# Reading a Minibinder Interface on a CdiI Immunity Protein Domain

## The surface being covered

The target is a CdiI immunity protein domain-containing protein from Pseudomonas. The binder, an 80-residue minibinder, lies across a surface that mixes nonpolar and polar ground. No experimental measurements were used: the structures, contacts and binding effects described here are all computational predictions.

Target sequence: MKLTPELSILRSLLFTYSIENYDDPERERFIASKNINNETELADLFEKLTKPEFLSYKLEIQQWHIETLQHYLNTDENFNSVFYLLDTYFDDEITDHRQFMSVLLRCLQNYTTEATTSK

Starting design: MTSAERMILYAKALEKELRKLFKEKGKPTYKEGLKVVERVAKEFKVSPNIVLLAHIQHTEDEKLAEFAYNVFLEVKDDYP

The covered surface begins at the target's N-terminal segment, Met1 to Glu6, and follows its first helix through Ser8, Ile9, Ser12, Phe15 and Thr16 to a loop with Asn21 and Tyr22. Beside these lie Glu53, Ser56, Tyr57, Lys58, Ile61 and Trp64. The binder meets this surface mainly with helices 1, 3 and 4. The starting design is the first reference, and each candidate is compared with the best design so far.

## The Tyr22 edge and the Tyr57–Trp64 patch

The first candidate carries Met1→Phe in the binder's leading loop and Glu66→Gln on helix 4. The old Met1 only grazes the target's Tyr22, and Glu66 only grazes the target's Met1. The candidate ranks about level with the starting design, which stays the reference. Both new side chains make the same marginal contacts as the old ones, which probably explains why so little changes.

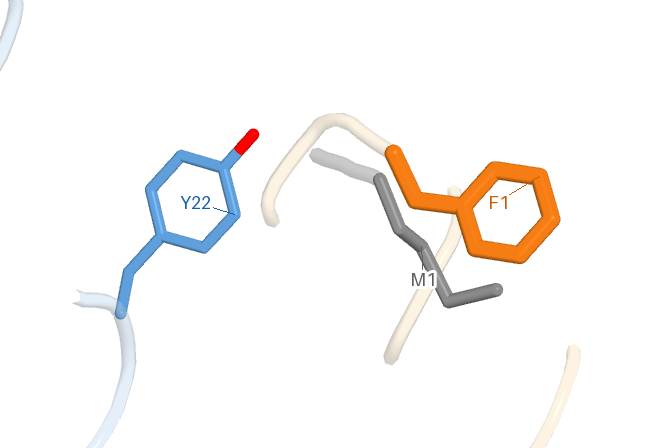
Binder change Met1→Phe, old side chain gray and new one orange, near the target's Tyr22 in blue. The close-ups each come from a single predicted structure, whose polar contacts are dashed; the text follows the consensus of the predictions, so the two can differ.

The next candidate combines Gln57→Tyr on helix 3 with Phe72→Ser on helix 4. Gln57 lies against the target's Tyr57 and Ile61, while Phe72 rests on the target's Glu6. This pair ranks far lower and is dropped. The predicted placement is too uncertain to read new contacts from, so the structure offers no dependable reason, and the two changes cannot be separated.

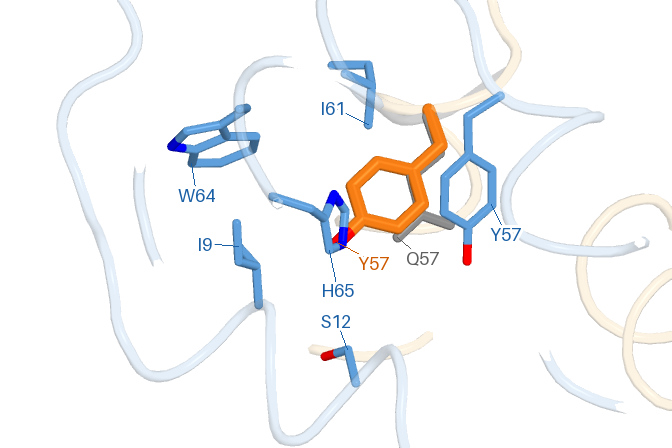
Binder change Gln57→Tyr, shown with the target's Ile9, Ser12, Tyr57, Ile61, Trp64 and His65.

Another candidate has Gln57→Phe together with Thr59→Ser in the loop after helix 3. Gln57 again starts against the target's Tyr57 and Ile61; Thr59 offers a backbone hydrogen bond to the target's Lys58. The pair is computed to be favorable, ranks higher, and becomes the best design so far. Phe57 now also reaches the target's Ile9, Trp64 and His65, and Ser59 keeps the backbone bond. The wider nonpolar contact may help, though Thr59→Ser could share the credit.

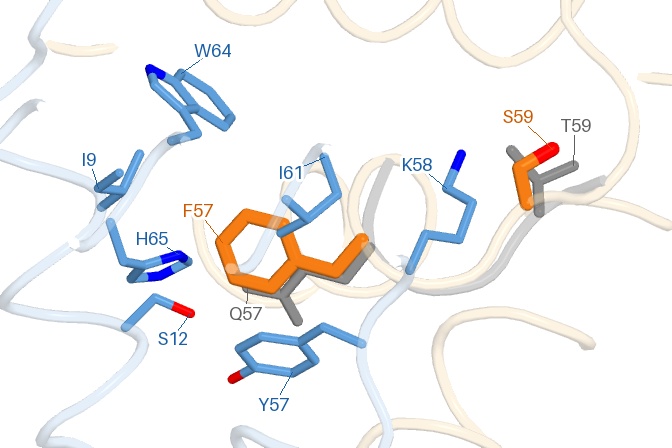
Binder changes Gln57→Phe and Thr59→Ser, with the target's Ile9, Ser12, Tyr57, Lys58, Ile61, Trp64 and His65.

Three changes follow together: Phe57→Leu, Ser59→Asn and Lys76→Ala. Phe57 spans the target's Ile9, Tyr57, Ile61, Trp64 and His65, Ser59 has its backbone bond to Lys58, and Lys76 on helix 4 forms a salt bridge with the target's Glu6. The candidate ranks far lower and is not kept. Leu57 touches only the target's Tyr57 and Ile61, Asn59 retains the backbone bond, and Ala76 merely brushes Ser8. The lost charge pairing with Glu6 is a plausible contributor, but not an isolated one.

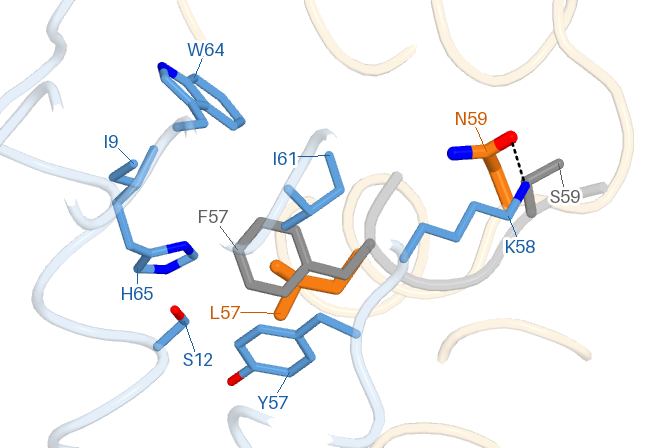
Binder changes Phe57→Leu and Ser59→Asn, with the target's Ile9, Ser12, Tyr57, Lys58, Ile61, Trp64 and His65.

Phe57→Leu appears again, now with Leu53→Ile on helix 3 and Pro80→Asp at the binder's end. Before the changes, Leu53 sits against the target's Ile9 and Ser12, and Pro80 against its Leu85. The set is computed to be unfavorable, ranking plainly lower, so the reference stands. Ile53 keeps only Ile9, Leu57 touches Tyr57 and Trp64, and Asp80 has no stable partner. Contact thins at all three positions, so no single cause can be named.

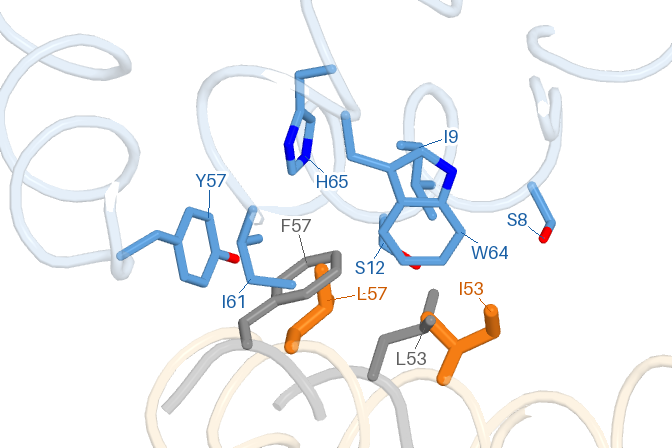
Binder changes Phe57→Leu and Leu53→Ile, with the target's Ser8, Ile9, Ser12, Tyr57, Ile61, Trp64 and His65.

## From Asn21 and Glu53 back to the helix 3 patch

This candidate brings Ser3→Asn on helix 1 and Asn49→Leu on helix 3. Ser3 hydrogen-bonds to the target's Asn21 and Glu53; Asn49 only skims its Arg11. The result ranks higher and replaces the best design so far. Asn3 keeps both hydrogen bonds, settles against Thr16 and adds a backbone hydrogen bond to Tyr22, while Leu49 still just skims Arg11. The larger polar side chain at position 3 probably suits this polar corner, though the pairing leaves some doubt.

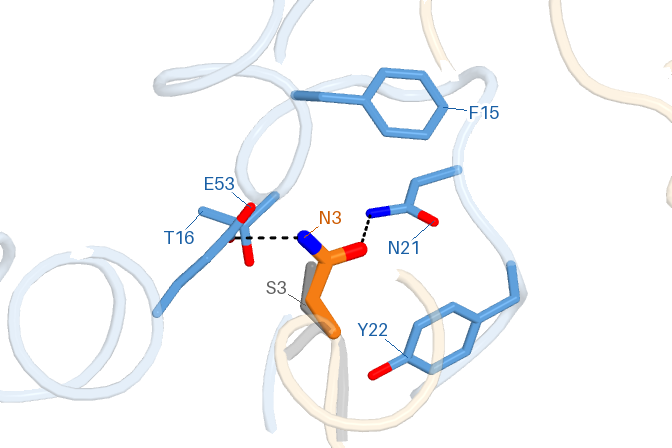
Binder change Ser3→Asn, with the target's Phe15, Thr16, Asn21, Tyr22 and Glu53.

Next come Leu49→Asn and Phe57→Gln. Leu49 has only its slight touch on Arg11; Phe57 has its broad nonpolar contact and a backbone-to-backbone hydrogen bond with the target's Lys58. The computed ranking is essentially unchanged, and the pair is not carried forward. Asn49 loses its slight touch, whereas Gln57 keeps the target's Tyr57 and Ile61 as well as the backbone bond. Those retained contacts may be enough to offset the narrower reach.

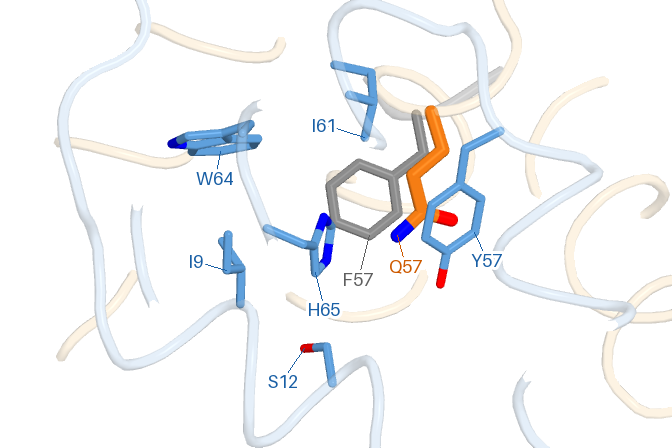
Binder change Phe57→Gln, with the target's Ile9, Ser12, Tyr57, Ile61, Trp64 and His65.

Tyr10→Arg on helix 1 is joined by Asp78→Asn on helix 4. Neither old residue has a lasting contact with the target. The candidate ranks on a par with the best design so far, which remains in place. Arg10 gains a hydrogen bond to the target's Asn21, and Asn78 still touches nothing consistently. Why the extra bond brings no predicted gain is not evident from the contacts.

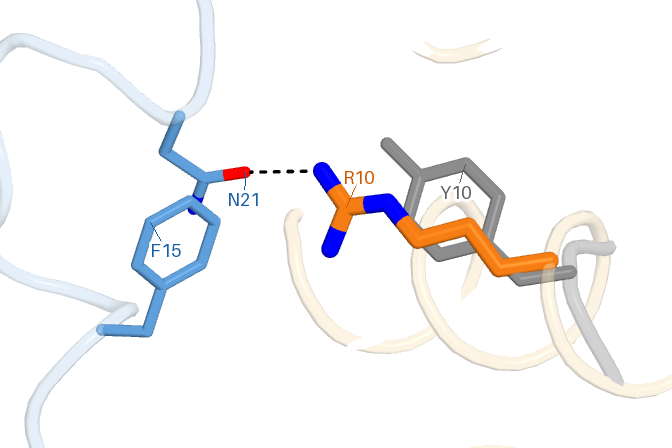
Binder change Tyr10→Arg, with the target's Phe15 and Asn21.

## The Tyr22 side and the N-terminal segment

Here Arg6→Glu on helix 1 accompanies Tyr69→Trp on helix 4. Arg6 leans on the target's Tyr22. Tyr69 covers the target's Met1, Lys2, Leu3 and Trp64, and its side chain hydrogen-bonds to the backbone of Lys2. This candidate ranks far lower and is discarded. Glu6 still reaches Tyr22, but Trp69 loses the hydrogen bond and meets Met1, Glu6 and Trp64 instead. Reversing the charge at position 6 may be costly; the Trp change could also contribute.

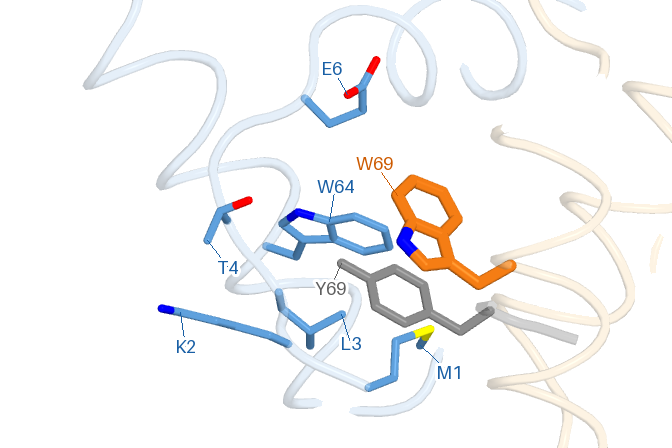
Binder change Tyr69→Trp, with the target's Met1, Lys2, Leu3, Thr4, Glu6 and Trp64.

A further candidate pairs Leu49→Val with Phe57→Asp. As before, Leu49 barely meets Arg11, and Phe57 has its wide contact plus the backbone bond with Lys58. The pair ranks lower, a plain loss, and goes no further. Val49 has no lasting contact. Asp57 still touches the target's Tyr57 and Ile61 and keeps the backbone bond, much as Gln57 did, so a likely difference is the negative charge placed against largely nonpolar neighbors.

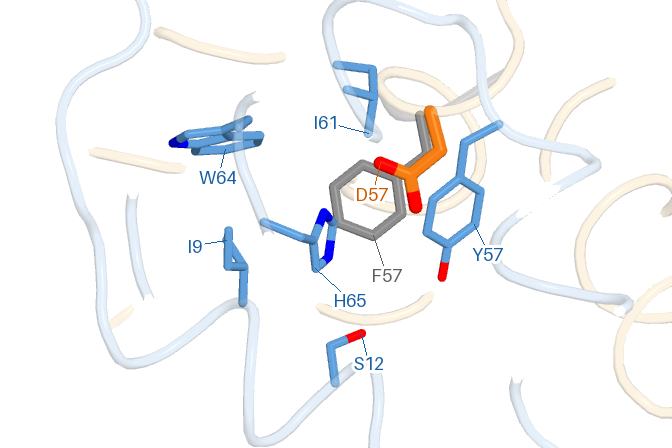
Binder change Phe57→Asp, with the target's Ile9, Ser12, Tyr57, Ile61, Trp64 and His65.

Leu53→His and Tyr79→Asp are taken together. Leu53 rests against the target's Ile9 and Ser12, and Tyr79, in the closing loop, just grazes Arg11. The prediction is close to neutral, and the reference does not move. His53 keeps Ile9 and Ser12, adds Ser8 and hydrogen-bonds to Ser12; Asp79 has no steady contact. The new polar contact may compensate for the loss of a purely nonpolar side chain.

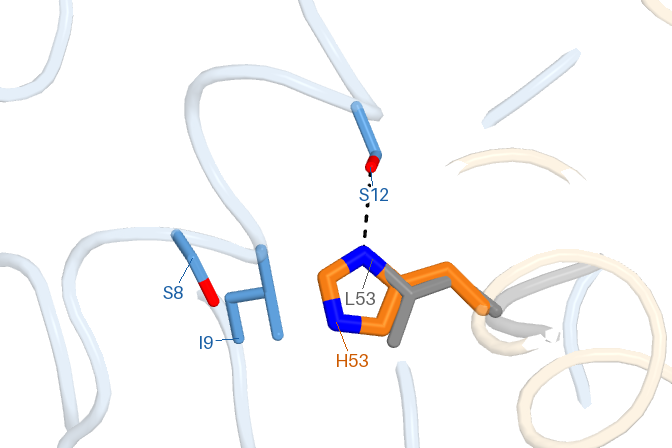
Binder change Leu53→His, with the target's Ser8, Ile9 and Ser12.

Now Met1→Val is combined with Arg6→Asp. Met1 gives a backbone hydrogen bond to the target's Tyr22, and Arg6 lies against the same residue. Together the changes are computed to be strongly unfavorable, and the candidate is set aside. Val1 keeps the backbone bond and Asp6 still touches Tyr22, so the listed contacts do not explain the fall. Loss of positive charge at position 6 is one possible reason.

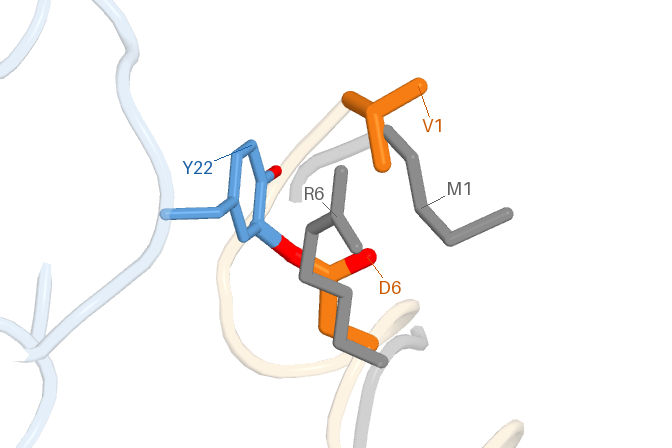
Binder changes Met1→Val and Arg6→Asp, with the target's Tyr22.

## Helices 1 and 3 around Asn21 and Tyr57

Leu49→Asn and Phe57→Gln return, this time with Tyr10→Phe. Tyr10 has no lasting target contact, Leu49 skims Arg11, and Phe57 has the broad contact described above. The trio ranks higher and becomes the best design so far. Gln57 keeps the target's Tyr57 and Ile61 and the backbone bond with Lys58, and Asn49 still skims Arg11. Elsewhere, Arg6 regains a hydrogen bond to Asn21. Since the other two changes alone ranked about level, Tyr10→Phe appears to supply the advantage, yet Phe10 touches nothing steadily and the contacts do not show how.

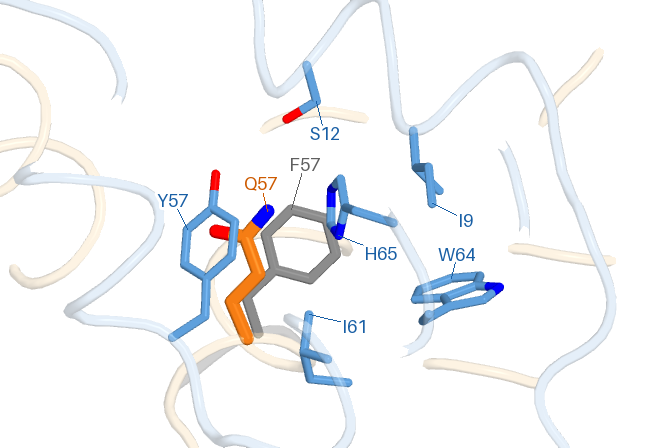
Binder change Phe57→Gln, with the target's Ile9, Ser12, Tyr57, Ile61, Trp64 and His65.

The following candidate has Phe10→Arg and Gln57→Tyr. Phe10 has no steady contact, while Gln57 holds the target's Tyr57 and Ile61 and the backbone bond with Lys58. It ranks far lower and is rejected. Arg10 hydrogen-bonds to Asn21, but Arg6 loses its own bond there. Tyr57 of the binder keeps the old contacts and adds Trp64 and His65, including a hydrogen bond to His65. More contact at position 57 evidently does not ensure a better prediction, and the cause stays open.

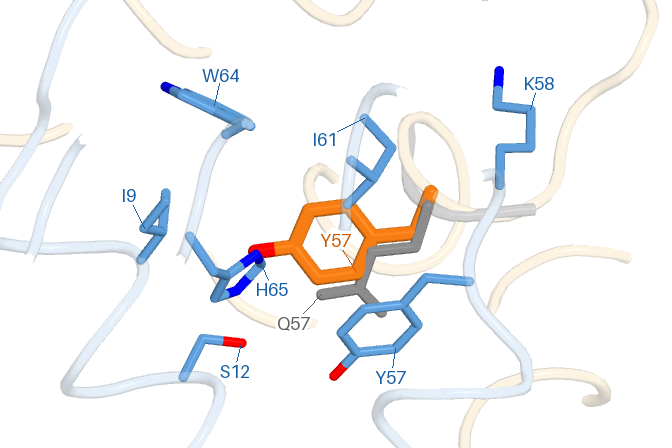
Binder change Gln57→Tyr, with the target's Ile9, Ser12, Tyr57, Lys58, Ile61, Trp64 and His65.

At the polar corner, Asn3→Tyr is tested with His58→Phe on helix 3. Asn3 touches Thr16 and hydrogen-bonds to Asn21 and Glu53; His58 sits against the target's Ser56 and Tyr57. The outcome is a large drop in rank, and the best design so far is retained. Tyr3 bonds to Ser12 and lies against Phe15, Thr16 and Asn21, but its hydrogen bonds to Asn21 and Glu53 are gone. Phe58 keeps only Tyr57. Losing the polar pairing at position 3 may matter.

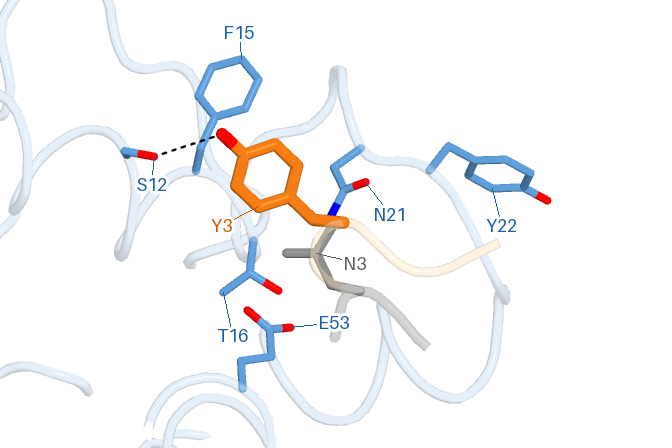
Binder change Asn3→Tyr, with the target's Ser12, Phe15, Thr16, Asn21, Tyr22 and Glu53.

Asn3→Tyr also occurs with Ile56→Leu on helix 3. Asn3 starts with the same contacts, and Ile56 provides a backbone hydrogen bond to Lys58. This version, too, ranks far lower and is not adopted. Tyr3 bonds to Ser12 and touches Phe15, Thr16, Asn21 and Glu53, again without the hydrogen bonds to Asn21 and Glu53. Leu56 keeps its backbone bond and gains Met1 and Trp64. The shared loss at position 3 is a reasonable suspect.

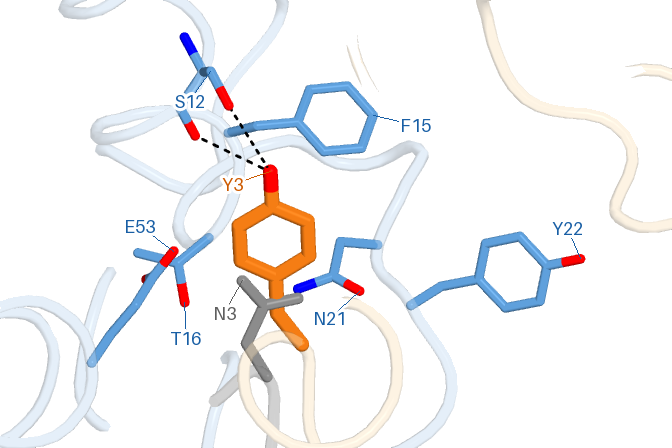
Binder change Asn3→Tyr in the second pairing, with the target's Ser12, Phe15, Thr16, Asn21, Tyr22 and Glu53.

## Helix 4 at Met1, helix 3 at Ile9

On helix 4, Ala65→Thr is paired with Tyr69→His. Ala65 lightly touches the target's Met1 and Lys58. Tyr69 covers Met1, Lys2, Leu3 and Trp64, with side-chain hydrogen bonds to the backbone of Lys2 and Thr4. The pair ranks about the same, so nothing is carried forward. Thr65 rests more firmly on Met1, while His69 keeps Met1 and Leu3 but loses the rest. The contacts alone would suggest a larger penalty, so this tolerance is unexplained.

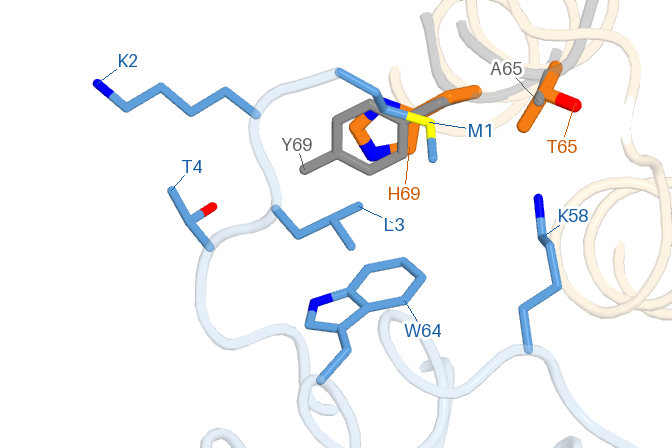
Binder changes Tyr69→His and Ala65→Thr, with the target's Met1, Lys2, Leu3, Thr4, Lys58 and Trp64.

Arg6→Ile and Leu53→Asn form another candidate. Arg6 hydrogen-bonds to Asn21 and leans on Tyr22; Leu53 lies against the target's Ile9 and Trp64. The combination ranks far lower, leaving the best design so far unchanged. Ile6 retains only Tyr22, and Asn53 turns to Ser12, gaining a hydrogen bond but losing Ile9 and Trp64. A polar amide is probably a poor substitute beside those nonpolar residues, though the loss of Arg6 may weigh as much.

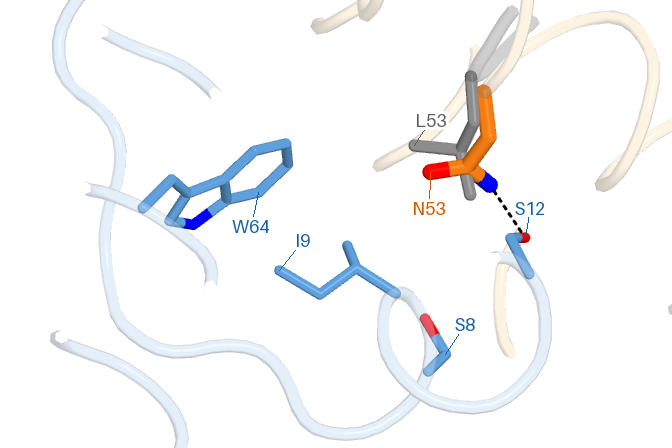
Binder change Leu53→Asn, with the target's Ser8, Ile9, Ser12 and Trp64.

## The complex as a whole

The overall best is the candidate that brought in Tyr10→Phe, Leu49→Asn and Phe57→Gln. Relative to the starting design it retains three changes, Ser3→Asn, Tyr10→Phe and Thr59→Ser, since positions 49 and 57 have returned to their original residues. It ranks far higher than the start, and its interface is predicted with confidence.

Final design: MTNAERMILFAKALEKELRKLFKEKGKPTYKEGLKVVERVAKEFKVSPNIVLLAHIQHSEDEKLAEFAYNVFLEVKDDYP

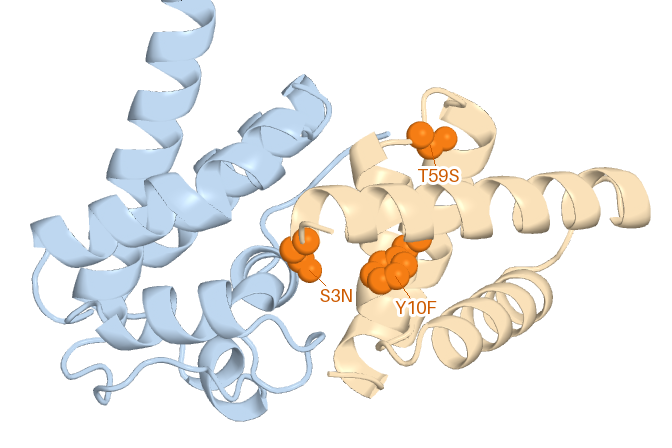
The whole final complex, target pale blue and binder pale orange, with side chains that differ from the start as orange spheres.

## What this target wants from a binder

At the polar corner, the predictions favor a compact polar side chain at position 3, with Asn the best seen, hydrogen-bonded to the target's Asn21 and Glu53. Tyr there falls far behind in both pairings. They also favor keeping Arg6: Glu, Asp and Ile all accompany large losses, though always beside another change.

On helix 3, position 53 suits a side chain that keeps contact with the target's Ile9. Leu does this, His is tolerated, and Asn appears in a much weaker candidate. Position 57 accepts Gln or Phe, while candidates with Tyr, Leu or Asp there rank lower. Wider contact is therefore not a reliable guide. The backbone hydrogen bonds to the target's Lys58 are worth preserving.

On helix 4, Tyr69 serves the N-terminal segment well, but His is tolerated, so it is not strictly required. Lys76 pairs sensibly with the target's Glu6, and Phe72 covers the same residue; replacing either coincides with a large loss, without proof that it is the cause. Finally, Phe at position 10 is favored despite having no steady contact with the target, a reminder that the contacts do not account for every predicted gain.